The site on the target, a DUF6968 domain-containing protein, poses a mixed chemical problem. Its greasy surface is broken into patches: Leu65 and Met73 in one area, Pro107, Leu110 and Met113 in another. Charged residues are scattered between them, with Arg43, Arg58 and Lys77 positive and Asp66, Glu81 and Asp112 negative. A binder has to cover the patches without stranding those charges. The starting point was a 67-residue helical minibinder that met the site mainly with its second and third helices. All structures and verdicts below came from a structure prediction model, not from the bench; whether any of these designs binds is unknown.

Target: MPGSRFLSGSDAMIILTHRLRLQSPQGERAIEIAIHQPEPDDRCWTCAYSIGWPDRTRKSQAYGLDALQALVMALQKIGSEIYTSDHHRSGSLRAEGDERGYGFPVPQGLKDMVIGSDADLV

Starting design: MKFKEAAEKLLEKAKEKGDDKKARAAYRFLSLYDFFAENGDDELAKRLFKAFLPDVDLDFEEFLKLA

Structure prediction before any mutation:
Amino acid sequence: MPGSRFLSGSDAMIILTHRLRLQSPQGERAIEIAIHQPEPDDRCWTCAYSIGWPDRTRKSQAYGLDALQALVMALQKIGSEIYTSDHHRSGSLRAEGDERGYGFPVPQGLKDMVIGSDADLV
Amino acid sequence: MKFKEAAEKLLEKAKEKGDDKKARAAYRFLSLYDFFAENGDDELAKRLFKAFLPDVDLDFEEFLKLA
Repeated sequence: MPGSRFLSGSDAMIILTHRLRLQSPQGERAIEIAIHQPEPDDRCWTCAYSIGWPDRTRKSQAYGLDALQALVMALQKIGSEIYTSDHHRSGSLRAEGDERGYGFPVPQGLKDMVIGSDADLV
Repeated sequence: MKFKEAAEKLLEKAKEKGDDKKARAAYRFLSLYDFFAENGDDELAKRLFKAFLPDVDLDFEEFLKLA
């Protein structure tokens, strides 16, 4: 049986950060997204990430047979969380610089939800 | 949950046989299972499974029977 597949990777080095902008009644706020270095975990690889929503920080991880798959899945999982969020659906969430798209791929089953340049990443 | 158990069984079988294609498919589902649980509908699950279907040689119902 593999080790825990749901460990938060809080110890792993952050290798990538990304910012989005969120419009709220209190004004514009930065949403910080952090992705951690993929780490081996017994018989798989994990890649932890965080999304700094204003009312809670979402922490989760993705998995892979190797480090690359874990990373790609983390990116796609972040994209999935963004596009299914109320912040996206309400139109309150923006890429930095007001361009269309957030810069994250989504799994193929969700490609019909993407906007702008994110369509090139599916 | 049934989807998680099915993906875990697929992964274990794929690893026993050295079937990397199926193992990678199982990891895709295992990566997204908590997203499914929080968003909670079968249609989203089927859409995401459909993207993996050619890699696992199972339809959705056969996949769930692994659990």

### Design 1: leucine 32 to isoleucine, arginine 47 to glutamate

The starting design was the first baseline. Against it, this pair was predicted to be severely damaging, and the baseline stood. Leu32, on helix 2, had packed against the target's Met73, Lys77 and Pro107. Arg47, on helix 3, had paired with Asp112 and hydrogen-bonded to the backbone of Gly109. The model could no longer place the binder with confidence, so no new contacts can be read. Putting a negative charge opposite Asp112 probably hurt, but the two edits were not separated.

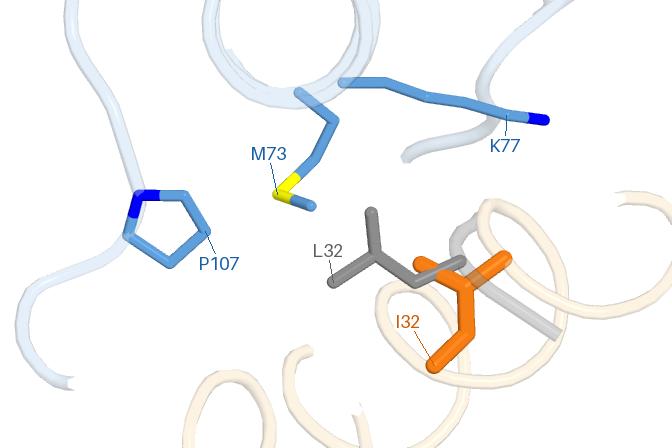
Leucine 32 to isoleucine near the target's Met73, Lys77 and Pro107, with the old side chain in gray, the new one in orange and the target's residues in blue. Dashes in these pictures mark polar contacts in a single prediction; some don't hold up in repeat predictions, and the text doesn't count them.

### Design 2: tyrosine 27 to histidine

Predicted binding was greatly reduced by this single edit, which was not kept. In the baseline, Tyr27 sat mid-interface on helix 2, packing against the target's Cys44, Tyr63, Gly64 and Leu65, while its side chain hydrogen-bonded to the backbone of Arg43. With histidine, the predicted placement became unreliable. A likely reason is that the smaller, more polar ring could not replace tyrosine's broad aromatic surface.

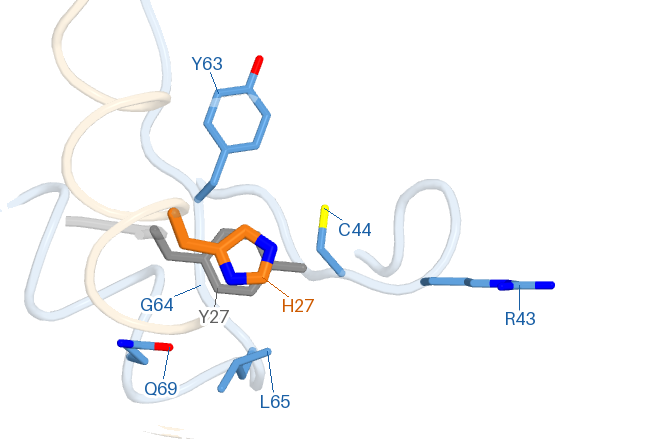
Tyrosine 27 to histidine, shown with the target's Arg43, Cys44, Tyr63, Gly64, Leu65 and Gln69.

### Design 3: arginine 28 to methionine, leucine 30 to phenylalanine

Together these helix 2 edits reduced predicted binding, and the baseline was retained. Met28 still packed against the target's Met73, as Arg28 had. Residue 30 went from almost no contact to packing against Tyr63. Elsewhere, Lys4 gained a salt bridge with the target's Asp42 and Leu11 reached Leu65, but Lys15 lost its hydrogen bond to Arg43, Asp20 its contact with Leu65, and Arg24 its salt bridge with Asp66. The lost polar contacts may have outweighed the added greasy surface; which edit was responsible is unresolved.

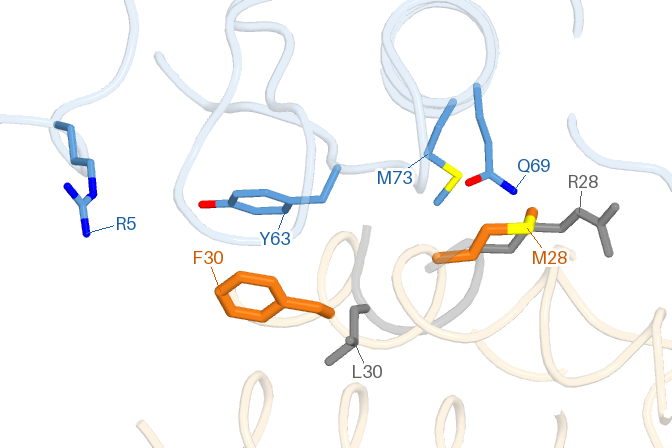
Arginine 28 to methionine and leucine 30 to phenylalanine, with the target's Arg5, Tyr63, Gln69 and Met73.

### Design 4: tyrosine 27 to aspartate, serine 31 to threonine

This combination was predicted to be highly damaging and was dropped. Tyr27 had the role described above. Ser31, one turn along helix 2, packed against the target's Ala62 and Met73, hydrogen-bonded through its side chain to the backbone of Tyr63, and used its own backbone to reach Lys77. No dependable placement survived. Aspartate offers neither an aromatic ring nor much greasy surface, a plausible cause, though threonine's share is unknown.

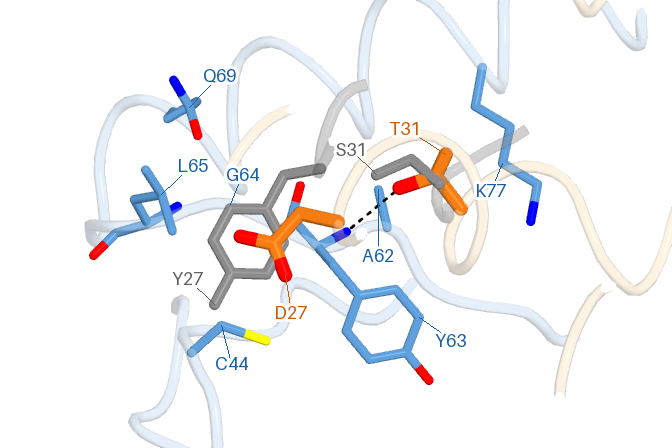
Tyrosine 27 to aspartate and serine 31 to threonine, near the target's Cys44, Ala62, Tyr63, Gly64, Leu65, Gln69 and Lys77.

### Design 5: phenylalanine 35 to tyrosine, leucine 44 to histidine

Predicted binding was improved, and this design became the new baseline. Phe35, on helix 2, had packed against the target's Ser80, Glu81 and Thr84; Tyr35 kept only Glu81. On helix 3, Leu44 had touched Leu110, whereas His44 packed against Thr84, Leu110 and Met113. The neighboring Phe36 picked up Ser80 and Thr84. There were costs: Asp34 lost its contacts with Arg58 and Ser60, and Arg47 exchanged its hydrogen bond to Gly109 for packing. The wider reach of residue 44 may have helped, but the pair was not split.

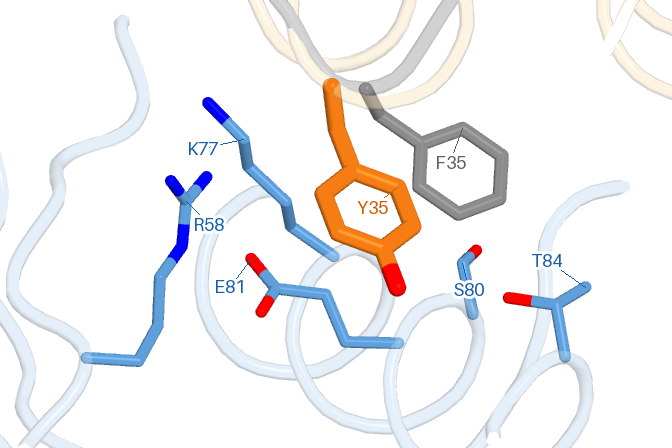
Phenylalanine 35 to tyrosine, with the target's Arg58, Lys77, Ser80, Glu81 and Thr84.

### Design 6: glutamate 12 to proline, arginine 28 to isoleucine

Measured against the new baseline, these edits reduced predicted binding sharply and were not carried forward. Residue 12, on helix 1, had no steady target contact before or after. Ile28 still packed against the target's Met73. Some helix 3 contacts appeared, yet Asp20 no longer met Leu65, and the hydrogen bond from Arg24's backbone to Gln69 was gone. Proline disfavors the interior of a helix, so it may have disturbed the binder's own fold, although isoleucine cannot be excluded.

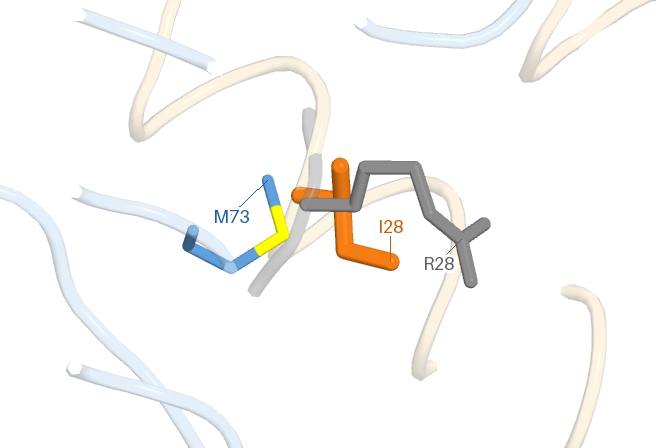
Arginine 28 to isoleucine beside the target's Met73.

### Design 7: histidine 44 to tyrosine

The edit was predicted to be tolerated, with binding essentially unchanged, so the baseline kept histidine. Tyr44 packed against the same three target residues as His44: Thr84, Leu110 and Met113. Arg47 regained its hydrogen bond to the backbone of Gly109, while Phe36 lost Thr84. Both side chains are aromatic rings with some polar character, which probably explains why they were interchangeable here.

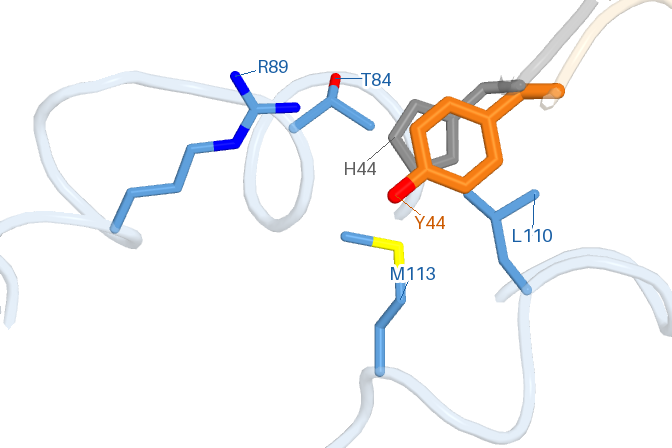
Histidine 44 to tyrosine, with the target's Thr84, Arg89, Leu110 and Met113.

### Design 8: lysine 15 to glutamate, phenylalanine 36 to serine

The pair was predicted to be strongly damaging, and neither edit was kept. Lys15, on helix 1, had hydrogen-bonded to the backbone of the target's Arg43 despite the like charge nearby; Glu15 formed a salt bridge with that arginine instead. Phe36 had packed against Ser80, Thr84 and Leu110, but Ser36 made no steady contact. The loss of a large greasy side chain is the likelier cause, since the charge at residue 15 looked better matched, but neither edit was tested alone.

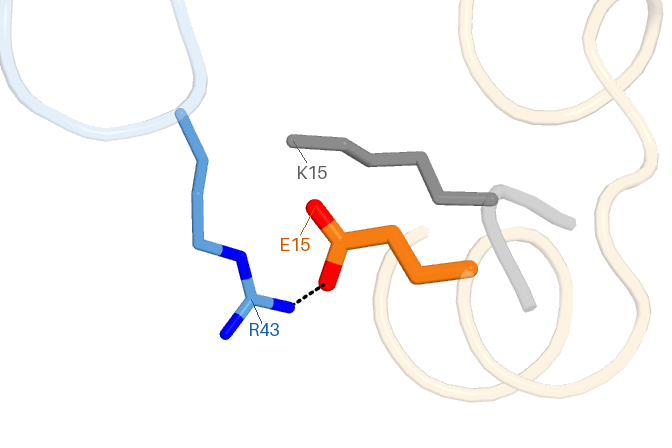
Lysine 15 to glutamate beside the target's Arg43.

### Design 9: tyrosine 35 to arginine

Predicted binding was reduced, though not drastically, and tyrosine stayed in the baseline. On paper the local contacts grew: Arg35 kept its packing against the target's Glu81 and added a salt bridge to it, plus a hydrogen bond to Thr84. Meanwhile, Glu38 lost its salt bridge with Arg58. That loss may have contributed, but the contacts do not fully explain the result.

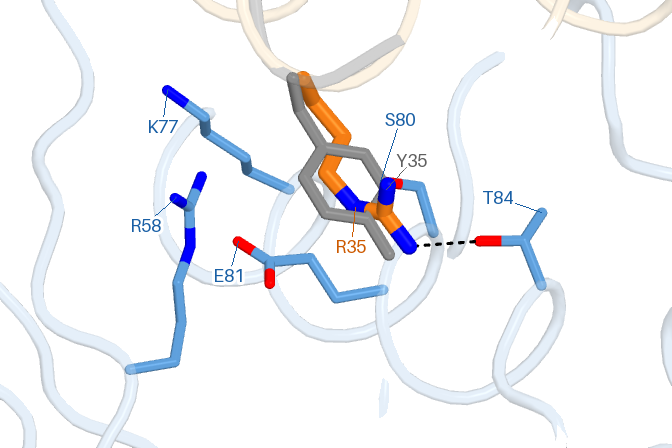
Tyrosine 35 to arginine, with the target's Arg58, Lys77, Ser80, Glu81 and Thr84.

### Design 10: leucine 32 to phenylalanine

This edit was predicted to be severely damaging, and leucine was retained. In the current baseline, Leu32 packed against the target's Gln76, Lys77 and Pro107. Phe32 held all three and added Ser80. Away from the edit, however, Ala23 lost Leu65, and His44 lost both Thr84 and Met113. The larger ring may have fitted only by shifting the binder elsewhere.

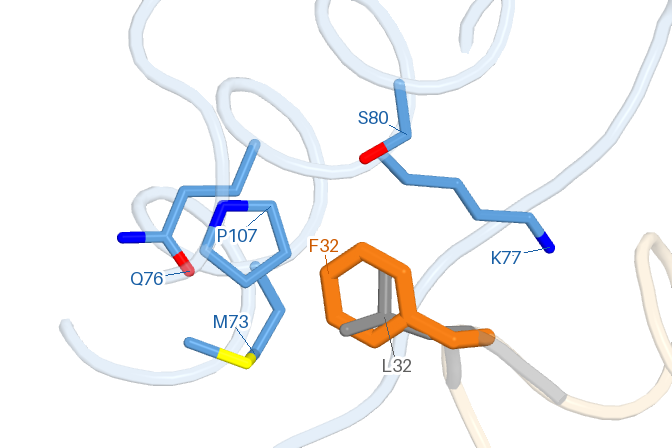
Leucine 32 to phenylalanine, near the target's Met73, Gln76, Lys77, Ser80 and Pro107.

### Design 11: arginine 24 to serine

Here predicted binding fell steeply, and the baseline did not change. Arg24, on helix 2, had packed against the target's Leu65 and Gln69, formed a salt bridge with Asp66, and hydrogen-bonded to Gln69 through its backbone. Ser24 kept only a hydrogen bond to Gln69. It is short and uncharged, so it could replace neither the packing nor the charge pairing.

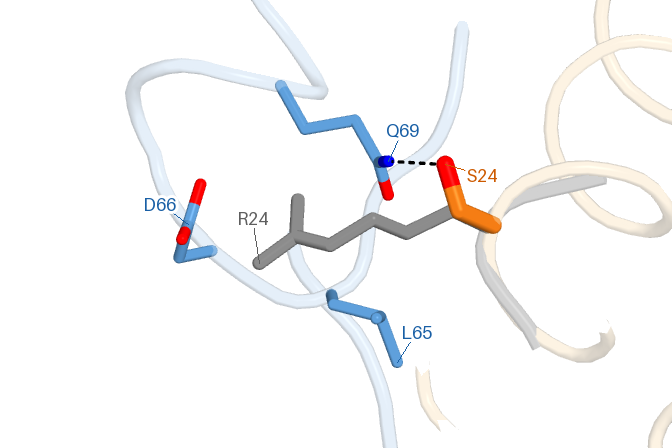
Arginine 24 to serine, with the target's Leu65, Asp66 and Gln69.

### Design 12: arginine 24 to phenylalanine

At the same position, phenylalanine was also predicted to be highly damaging and was set aside. It packed against the target's Gln69 but lost Leu65 and the salt bridge with Asp66. Gains by Arg47 and Leu48 on helix 3 did not compensate. Bulk without charge apparently could not stand in for arginine, presumably because Asp66 was left unpaired.

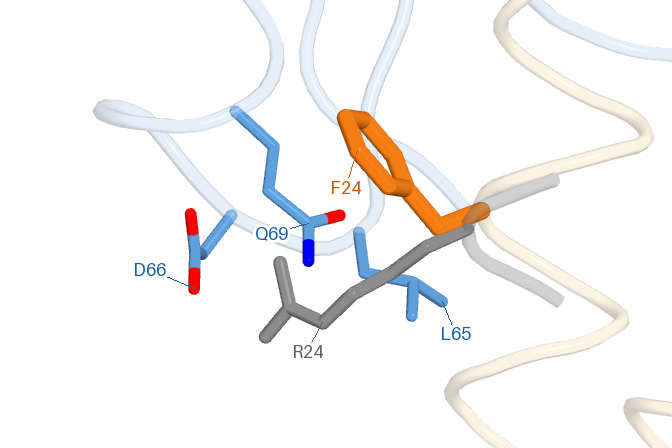
Arginine 24 to phenylalanine, with the target's Leu65, Asp66 and Gln69.

### Design 13: aspartate 34 to leucine

Replacing this helix 2 acid caused a large drop in predicted binding, so aspartate remained. In the baseline, Asp34 formed a salt bridge with the target's Lys77. With leucine, the model gave no trustworthy placement. The probable reason is that a greasy side chain cannot balance the lysine's positive charge.

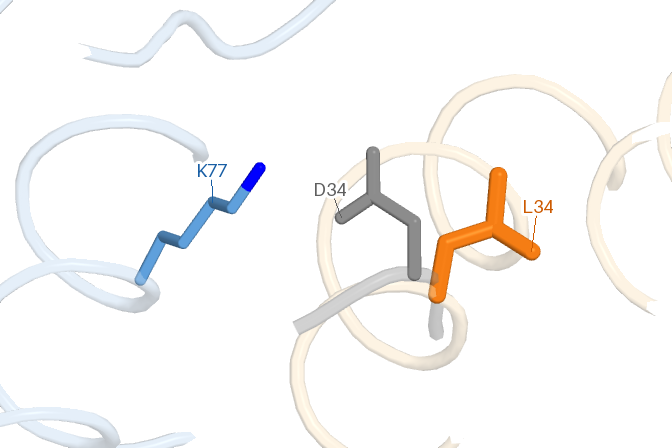
Aspartate 34 to leucine beside the target's Lys77.

### Design 14: glutamate 12 to alanine

Predicted binding was unchanged, and the baseline stayed as it was. Neither Glu12 nor Ala12 steadily touched the target; the only listed difference was that Lys15 no longer sat close to Arg43's like charge. Alanine suits a helix, which fits with its being tolerated at a position outside the interface.

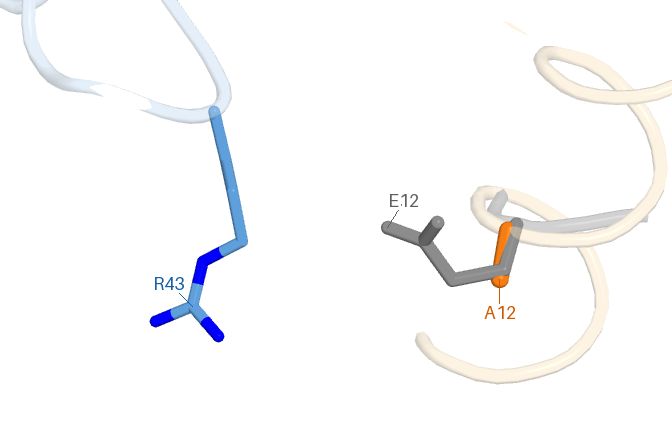
Glutamate 12 to alanine, with the target's Arg43.

### Design 15: arginine 24 to tyrosine, tyrosine 27 to glutamine

The two edits together were predicted to be severely damaging, and both were discarded. Tyr24 preserved much of the arginine's pattern, packing against the target's Leu65 and Gln69, but met Asp66 through a hydrogen bond rather than a salt bridge. Gln27 kept Tyr63, Gly64 and Leu65, gained Gln69 and lost Cys44. Asp20 and Ala23 both came away from Leu65. Losing arginine's charge and tyrosine's ring together is a reasonable explanation, with the shares unknown.

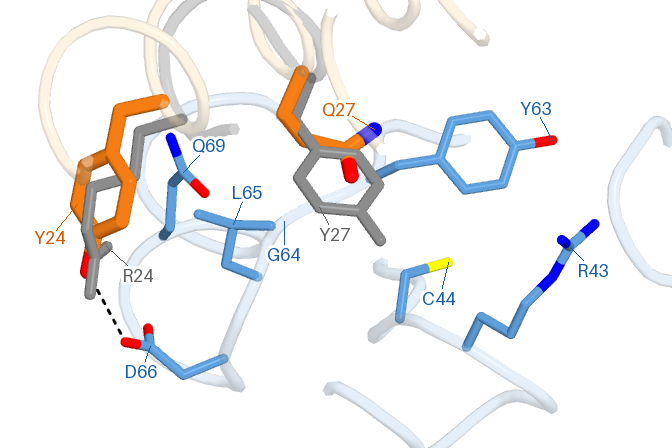
Arginine 24 to tyrosine and tyrosine 27 to glutamine, near the target's Arg43, Cys44, Tyr63, Gly64, Leu65, Asp66 and Gln69.

### Design 16: alanine 51 to glutamine

This edit was predicted to be advantageous and was adopted into the baseline. Ala51, on helix 3, had made only slight contact with the target's Gly109; Gln51 packed against Gln108. Tyr35 also gained Ser80 and a hydrogen bond to Thr84, and Arg47 recovered its hydrogen bond to Gly109's backbone. In exchange, Phe36 lost Thr84, and His44 lost Thr84 and Met113. The longer polar side chain probably helped by reaching a polar neighbor that alanine could not.

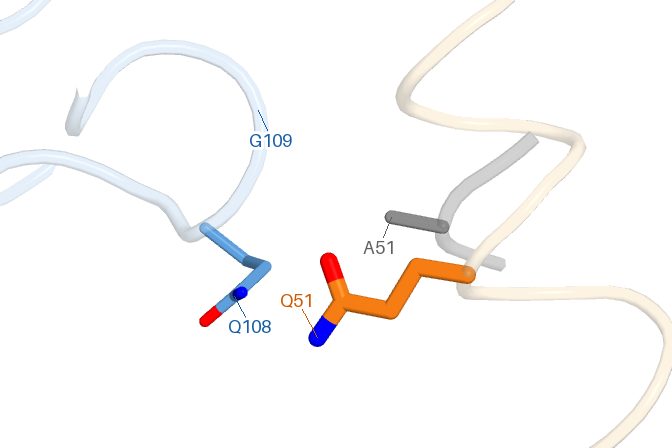
Alanine 51 to glutamine, with the target's Gln108 and Gly109.

### The best design

The last baseline was the best design overall. It carried tyrosine 35, histidine 44 and glutamine 51, and its predicted binding was far better than the starting design's.

Final design: MKFKEAAEKLLEKAKEKGDDKKARAAYRFLSLYDYFAENGDDEHAKRLFKQFLPDVDLDFEEFLKLA

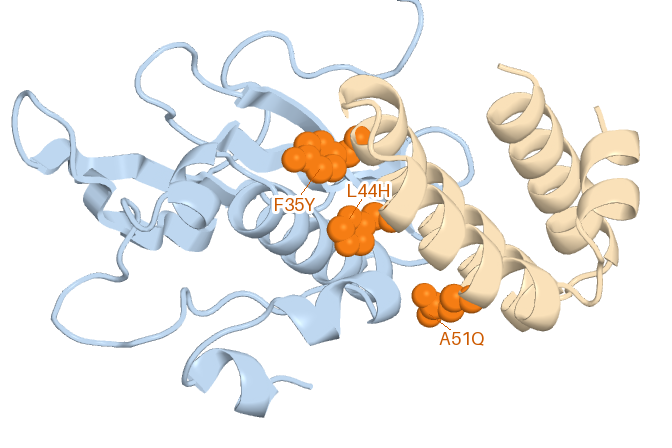
The whole final complex, with the target in pale blue, the binder in pale orange and the side chains that differ from the start as orange spheres.

### What this target wants from a binder

The predictions favored a helix 2 that combined greasy and charged side chains. Position 24 wanted arginine, long enough to pack against Leu65 and Gln69 and charged to pair with Asp66; serine and phenylalanine each failed alone. Position 27 wanted tyrosine's aromatic surface against Cys44, Tyr63, Gly64 and Leu65, and histidine alone was a poor substitute. Position 32 favored leucine over the bulkier phenylalanine. Position 34 favored aspartate over leucine, although the final model showed no steady contact for it.

Position 35 favored tyrosine over arginine, while its advantage over phenylalanine was seen only alongside the change at 44. There, histidine and tyrosine served equally well. At 51, a longer polar side chain was better than alanine.

Other lessons are less certain because edits came together: keep Arg47 opposite Asp112, keep a large greasy residue at 36, and be wary of proline at 12, where alanine was harmless. Above all, the predictions advised against judging an edit by its local contacts alone, since several designs gained contacts at the edited residue and still scored worse.